Interviewer: The target is a DUF4440 domain-containing protein from Lysobacter, possibly just one domain of it: MAALGMTLALSGLTPLAAAAQDPMAAQHRHCEREFERTSEALGDAFARRDLNRFMAGFAEDAVQVNSLGQVLNGKPAITAFYRAVMANEYVFKRTLLAQTISQCSSAVVVDRIEFTIPSAGITLHAIDVANWARVRGQWRLSADTTTPIANP

The starting binder is a 65-residue minibinder: MTEISEAAKKAMDAIRDAEDETERYVLLYFLVSYLIEQGVDVPKEFPTVEEAEEFVDKLVEEEES

This is the structural model for those sequences.
Amino acid sequence: MAALGMTLALSGLTPLAAAAQDPMAAQHRHCEREFERTSEALGDAFARRDLNRFMAGFAEDAVQVNSLGQVLNGKPAITAFYRAVMANEYVFKRTLLAQTISQCSSAVVVDRIEFTIPSAGITLHAIDVANWARVRGQWRLSADTTTPIANP
Amino acid sequence: MTEISEAAKKAMDAIRDAEDETERYVLLYFLVSYLIEQGVDVPKEFPTVEEAEEFVDKLVEEEES
């Protein structure tokens, strides 16, 4: 096969040259860095109570399951919920527990979160799982599930 | 009062003082989430403000008796 011949002809260059010359490998590295920036920006937007930037990270048909098991179906429903959340002052912390980026097309991020509402004297703890998809070059959160946990 | 009862009463004050129904709903959501996290046995269905107030009053009452 011609592709194998080119690879073998790189007797010191083809594997490295193929990686350096492979626009798919460079594109994958670029989109993965873009994902990491996008995921961080989403968390930062939530921490700053910036509804517009936070919701910009969601797919139009995204689904969220909140801490009480309520299903928010679609970006408009999720927006209404977070508009109300962000009307409160809160302190938001997250710690990355796991992250997987698959073939520059999907990603899963698992965070431990701590959410404090000073006006109510309440601190909530949860594990958040965010599922992302890349569509037409844009990373969008497609599903999010928040699971409450007891504070260890 | 315990830490749980104090937080529940403070949350109920915030709920009563909320400026609109959407803010009130989300504060109720936070209160219910907190009580579940603390292991308090809460009603299965999401409460009205009146139901939550009654529940919190009972929680405080049981603590003081």

Where do they meet?

Designer: The binder's second helix lies across a largely hydrophobic patch that includes target L68, F81, V85, F115, I117, I122 and L124, with polar S67, Q70 and H125 nearby. Its first helix reaches target A120 and G121. Every structure and outcome here is a model's prediction, untested by experiment.

Interviewer: Would I36->L with E37->R be worth keeping?

Designer: No, predicted binding declines. Binder I36 only grazes target L68, but E37 lies against target L124, H125 and A150 and hydrogen-bonds to the side chain and backbone of H125. The variant has no reliable pose. Reversing the charge may disrupt those bonds, though either mutation could be responsible.

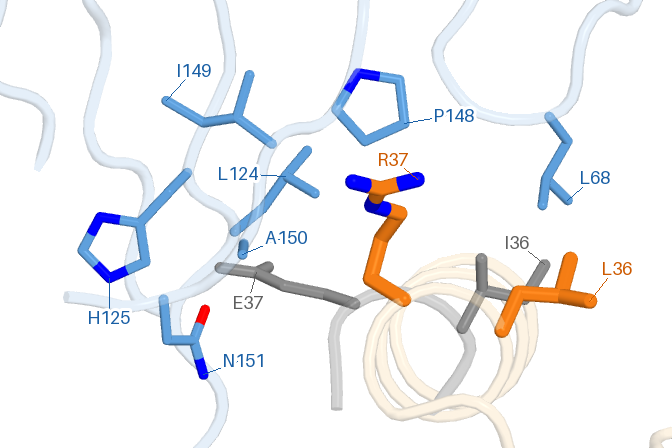
I36->L and E37->R near target L68, L124 and H125, with old side chains gray, new ones orange and target residues blue. In every panel, a dashed line is a polar contact in that particular model; a bond that most other predictions lack is treated as absent in the text.

Interviewer: Is F30->L beneficial, detrimental or neutral?

Designer: Detrimental, by prediction. Binder F30 nestles among target V85, N88, F115 and I117, and with leucine the model cannot place the binder confidently. Leucine is still hydrophobic, so the ring's size and flat shape probably matter.

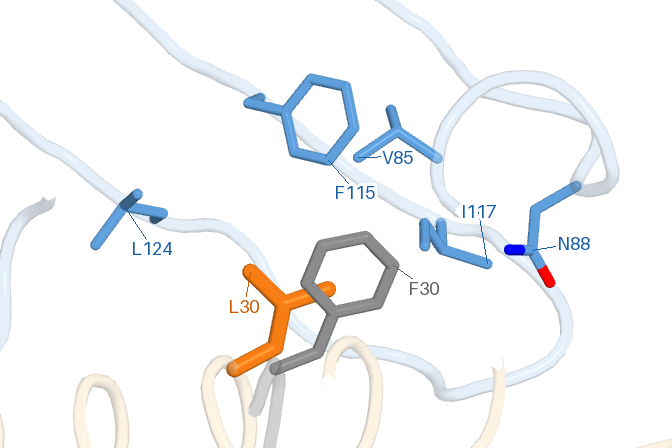
F30->L beside target V85, N88, F115 and I117.

Interviewer: What happens to affinity with E37->M and F46->W?

Designer: Predicted affinity falls. Methionine cannot reproduce glutamate's hydrogen bonds to target H125, and tryptophan adds bulk where the binder's loop residue F46 touches target L68. Either could hurt, and no dependable pose emerges to tell them apart.

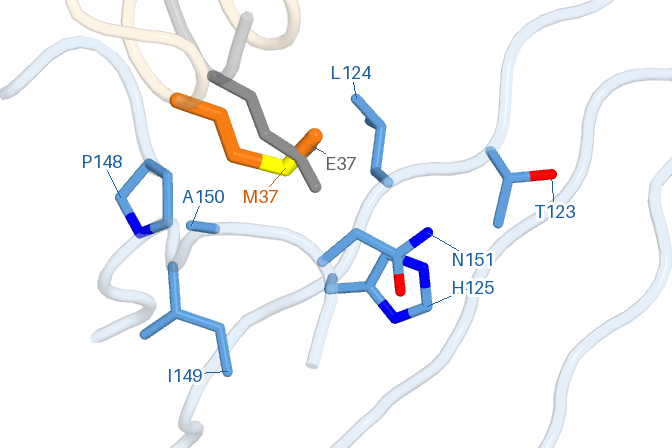
E37->M near target L124, H125 and A150.

Interviewer: Which way does affinity move with E37->H alone?

Designer: Downward, in the model, and the pose becomes uncertain. Histidine can form hydrogen bonds, but its ring presumably cannot match glutamate's fit against target H125 in this design.

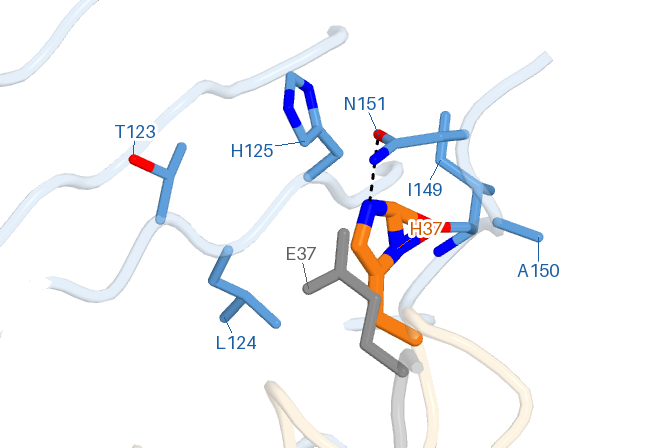
E37->H near target L124, H125 and A150.

Interviewer: Would L31->R with E37->Q be a gain or a loss?

Designer: A large predicted loss, with no trustworthy pose. Glutamine keeps glutamate's shape near target H125 but drops its charge. Binder L31 only brushes target I122, so arginine there might instead disturb the binder's own packing. The two effects cannot be separated.

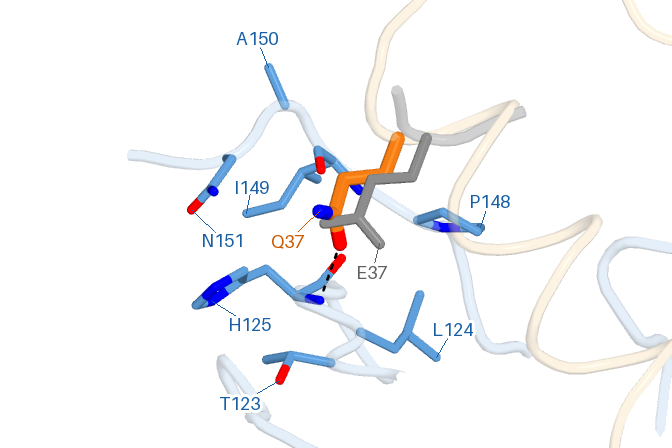
E37->Q near target L124, H125 and A150.

Interviewer: Is K10->H worth adopting?

Designer: Not especially; predicted binding barely changes. Histidine rests on target A120 and G121 just as lysine does, and binder F30 picks up target L124. This spot seems to accept either side chain. The starting sequence remains the best design so far.

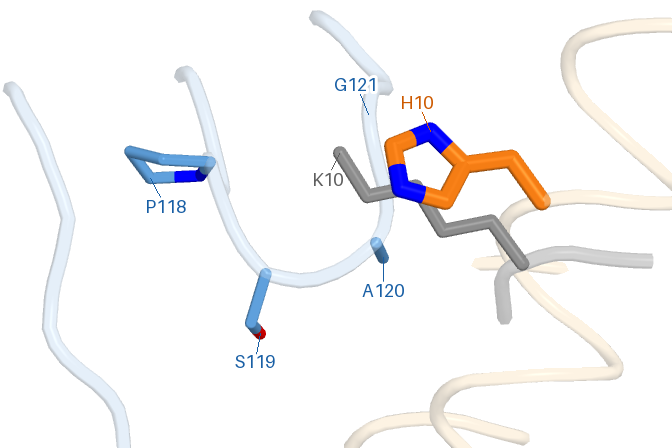
K10->H beside target A120 and G121.

Interviewer: How would you label A7->N with T22->D?

Designer: Beneficial, according to the prediction. Binder A7 hardly reaches target A120, G121 and I122, whereas asparagine settles against G121 and hydrogen-bonds to its backbone. Meanwhile, binder position 22 loosens its contact with target A84, and binder F30 loses target N88. The new bond is a plausible cause, since glycine leaves its backbone accessible, but neither mutation is isolated. Both carry forward.

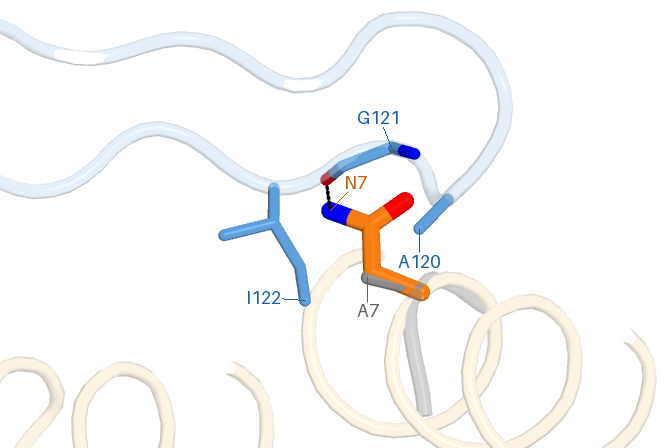
A7->N beside target A120, G121 and I122.

Interviewer: What do Y29->D and E37->R do to affinity?

Designer: Predicted affinity falls sharply. Binder Y29 lies against target N66, L68 and F81 and hydrogen-bonds to the side chain and backbone of target S67. Aspartate would put a short, charged group into that partly hydrophobic space, while arginine replaces the glutamate bonded to target H125. With no convincing pose, blame stays uncertain.

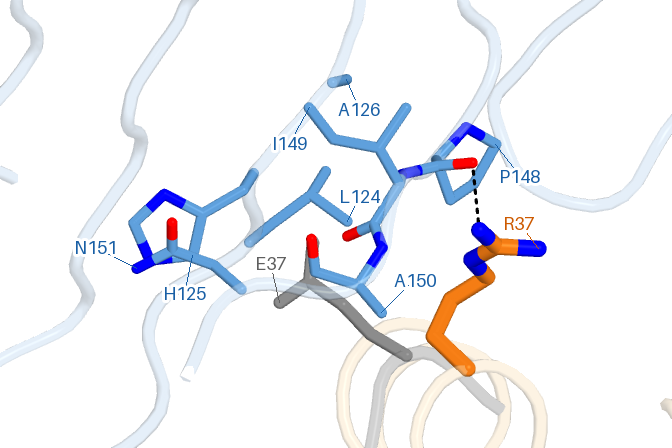
E37->R near target L124, H125 and P148.

Interviewer: Where does affinity go with S33->V?

Designer: Steeply upward, in the prediction. In the best design so far, binder S33 hydrogen-bonds to target S67 and touches target L124. Valine gives up that bond and fits against target S67, L68 and L124 together. Binder E37 gains target P148 and I149, although it and binder Y29 each lose a side-chain hydrogen bond, to target H125 and S67 respectively. Filling the gap between the target's leucines with nonpolar atoms apparently outweighs the lost bonds. V33 is kept.

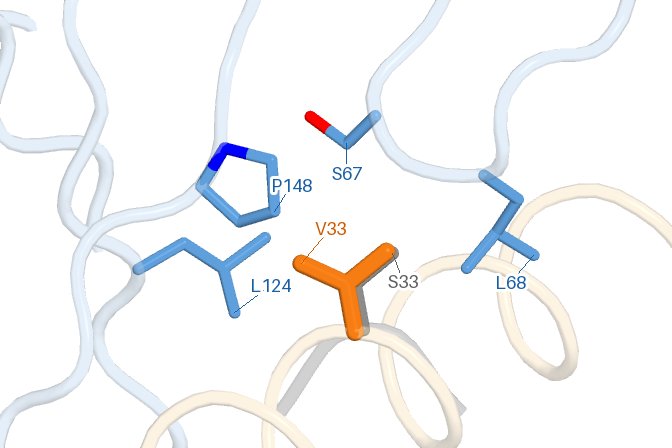
S33->V among target S67, L68 and L124.

Interviewer: Are Y25->F and F30->K a gain or a loss?

Designer: A heavy loss in the model, which finds no secure pose. Phenylalanine lacks the hydroxyl that binder Y25 offers target Q70. Lysine would bring a charge among target V85, F115, I117 and L124. Burying a charge is usually costly, so I suspect lysine more, but both may contribute.

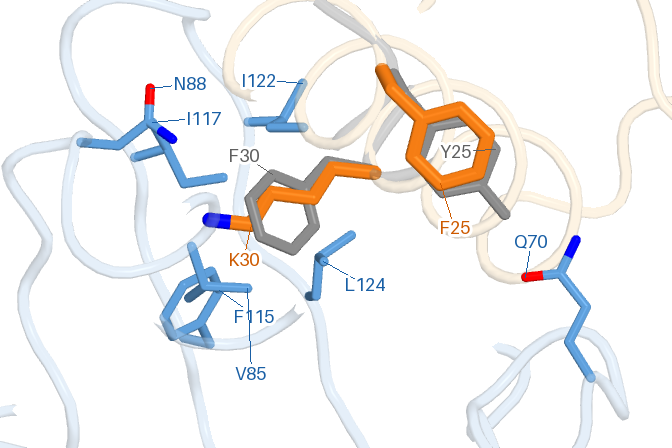
Y25->F and F30->K, overlaid on the earlier design's pose, near target Q70, V85, F115 and I117.

Interviewer: Would you keep A14->M with E37->T?

Designer: Yes, predicted binding improves. Methionine extends the reach of binder position 14 from target A120 to S119 as well. Threonine stays against target P148 and I149 but gives up target L124, H125 and N151, hydrogen bonds included. Elsewhere, binder E23 meets target A84 and binder Y29 regains its bond to target S67, while binder K10 loses target G121 and binder A11 loses a backbone bond to target A120. Both mutations carry forward, with the credit undivided. Glutamate is evidently dispensable here, perhaps because V33 now steadies the helix on the target.

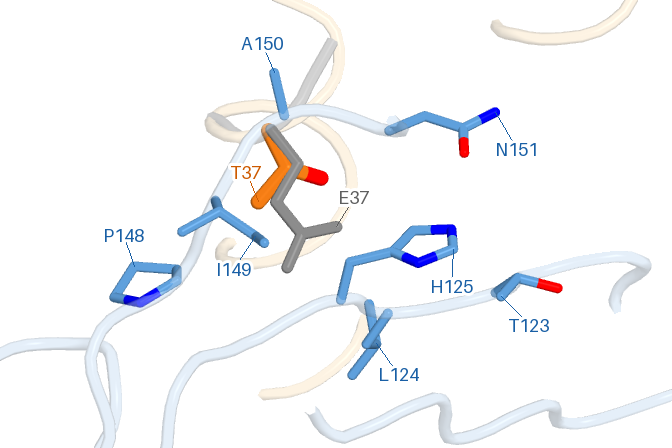
E37->T near target H125, P148 and I149.

Interviewer: Which label fits F30->L with T37->L?

Designer: Detrimental, as modelled. Binder L30 keeps target F115 and I117 but no longer reaches target V85 or L124. Binder L37 touches target P148 and I149 as threonine does, and binder M14 gains target I117. An underfilled pocket at position 30 is the likelier cause, given that F30->L also fares worse alone.

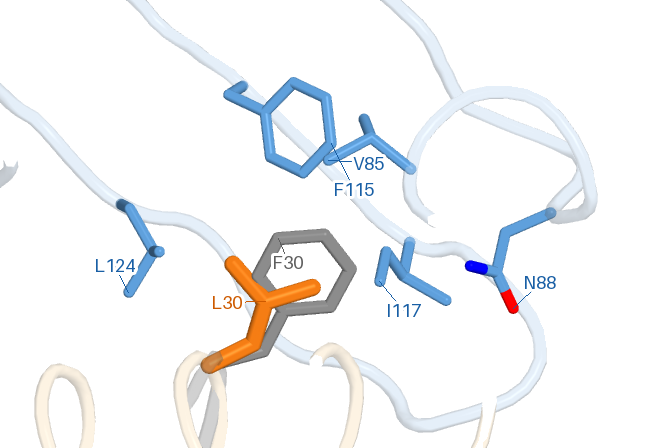
F30->L among target V85, F115, I117 and L124.

Interviewer: How does affinity respond to D22->F and Y25->N?

Designer: It is predicted to fall. Binder position 22 only skims target A84 with either residue. Asparagine, much shorter than tyrosine, loses the bond to target Q70 and finds no stable replacement. Among other shifts, binder E23 loses target A84 and binder Y34 loses target L124, while binder F30 gains target N88. The missing tyrosine looks the likelier culprit.

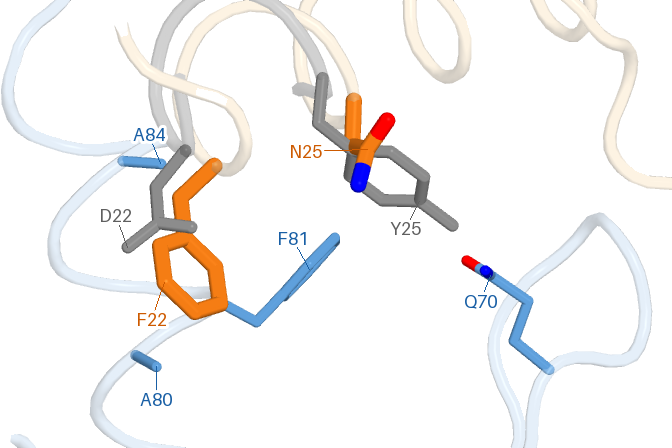
D22->F and Y25->N near target Q70, F81 and A84.

Interviewer: Which direction does affinity take with T37->I and F46->M?

Designer: Neither; predicted affinity stays about level. Isoleucine adds target L124 to the contacts with P148 and I149, and methionine takes over phenylalanine's contact with target L68. Binder N7 gains target I122, while binder E23 loses target A84. Both positions appear to have some latitude, unless the effects cancel. Neither mutation is retained.

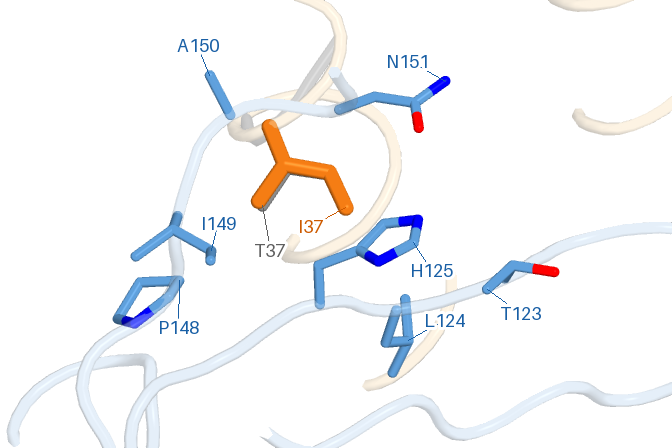
T37->I beside target L124, P148 and I149.

Interviewer: Is E21->D with Y25->N a gain or a loss?

Designer: A predicted loss. Binder position 21 makes no lasting target contact before or after. Binder N25 again fails to reach target Q70, and binder F30 and Y34 both lose target L124. Y25->N now fares worse with different partners, which points toward the tyrosine without quite isolating it.

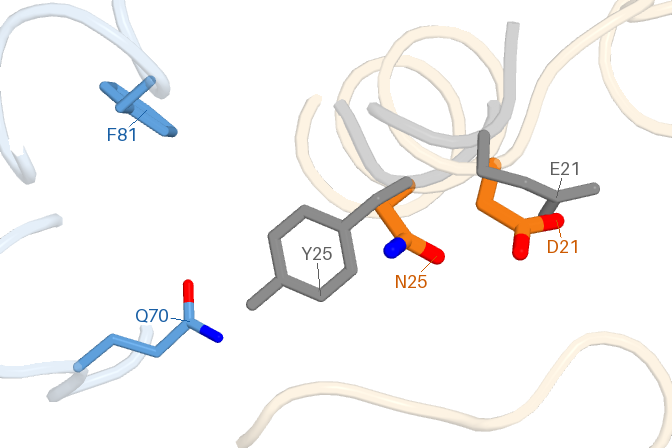
E21->D and Y25->N, with target Q70 and F81.

Interviewer: Would Y29->W with Y34->L be worth having?

Designer: No, predicted binding declines steeply, and no pose is credible. Tryptophan is bulkier and lacks the hydroxyl that binder Y29 presents to target S67. Leucine removes the ring of binder Y34 from target I122 and L124. Either change could spoil the fit.

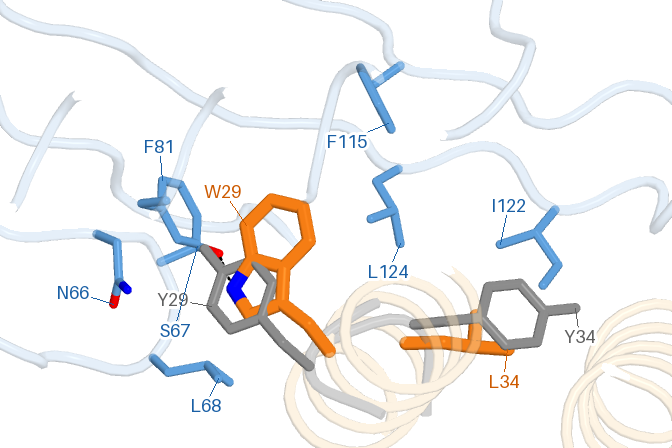
Y29->W and Y34->L near target S67, L68, F81, I122 and L124.

Interviewer: Which design comes out best overall?

Designer: The one carrying A7->N, A14->M, T22->D, S33->V and E37->T. It has a confidently modelled interface and is predicted to bind far better than the start.

Its sequence is: MTEISENAKKAMDMIRDAEDEDERYVLLYFLVVYLITQGVDVPKEFPTVEEAEEFVDKLVEEEES

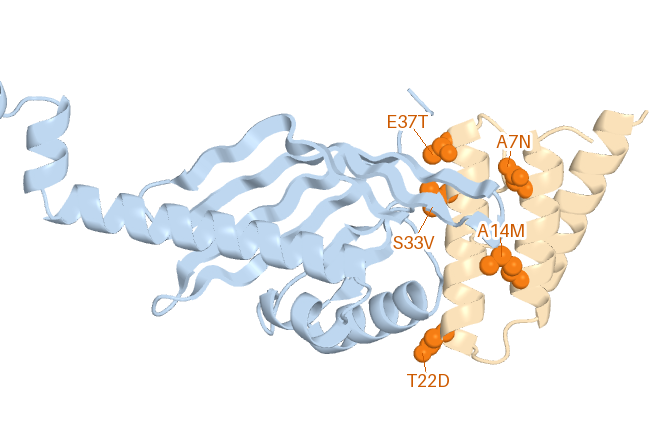
The whole final complex, with the target pale blue, the binder pale orange and side chains that differ from the start as orange spheres.

Interviewer: So what does this target want from a binder?

Designer: The predictions favor a close-fitting hydrophobic face on the second helix. The clearest evidence supports a small, branched valine at binder position 33, between target L68 and L124, and phenylalanine at 30, against target V85, F115, I117 and L124. Paired mutations also support keeping the binder's tyrosines: Y25 bonding to target Q70, Y29 fitting against target S67, L68 and F81, and Y34 covering target I122 and L124. Binder V26 and V32 complete that face, though neither is varied.

At the edges, the favored design has asparagine at 7 for the backbone of target G121, and methionine at 14 against target S119 and A120. Binder positions 10 and 46 seem more forgiving. Position 37 appears to depend on context: every variant that replaces glutamate fares worse while S33 is present, yet threonine or isoleucine fits against target P148 and I149 in designs with V33 and M14.

The predictions argue against shrinking the central aromatic residues, putting charges in their place, or preserving a hydrogen bond at position 33 at the expense of nonpolar packing.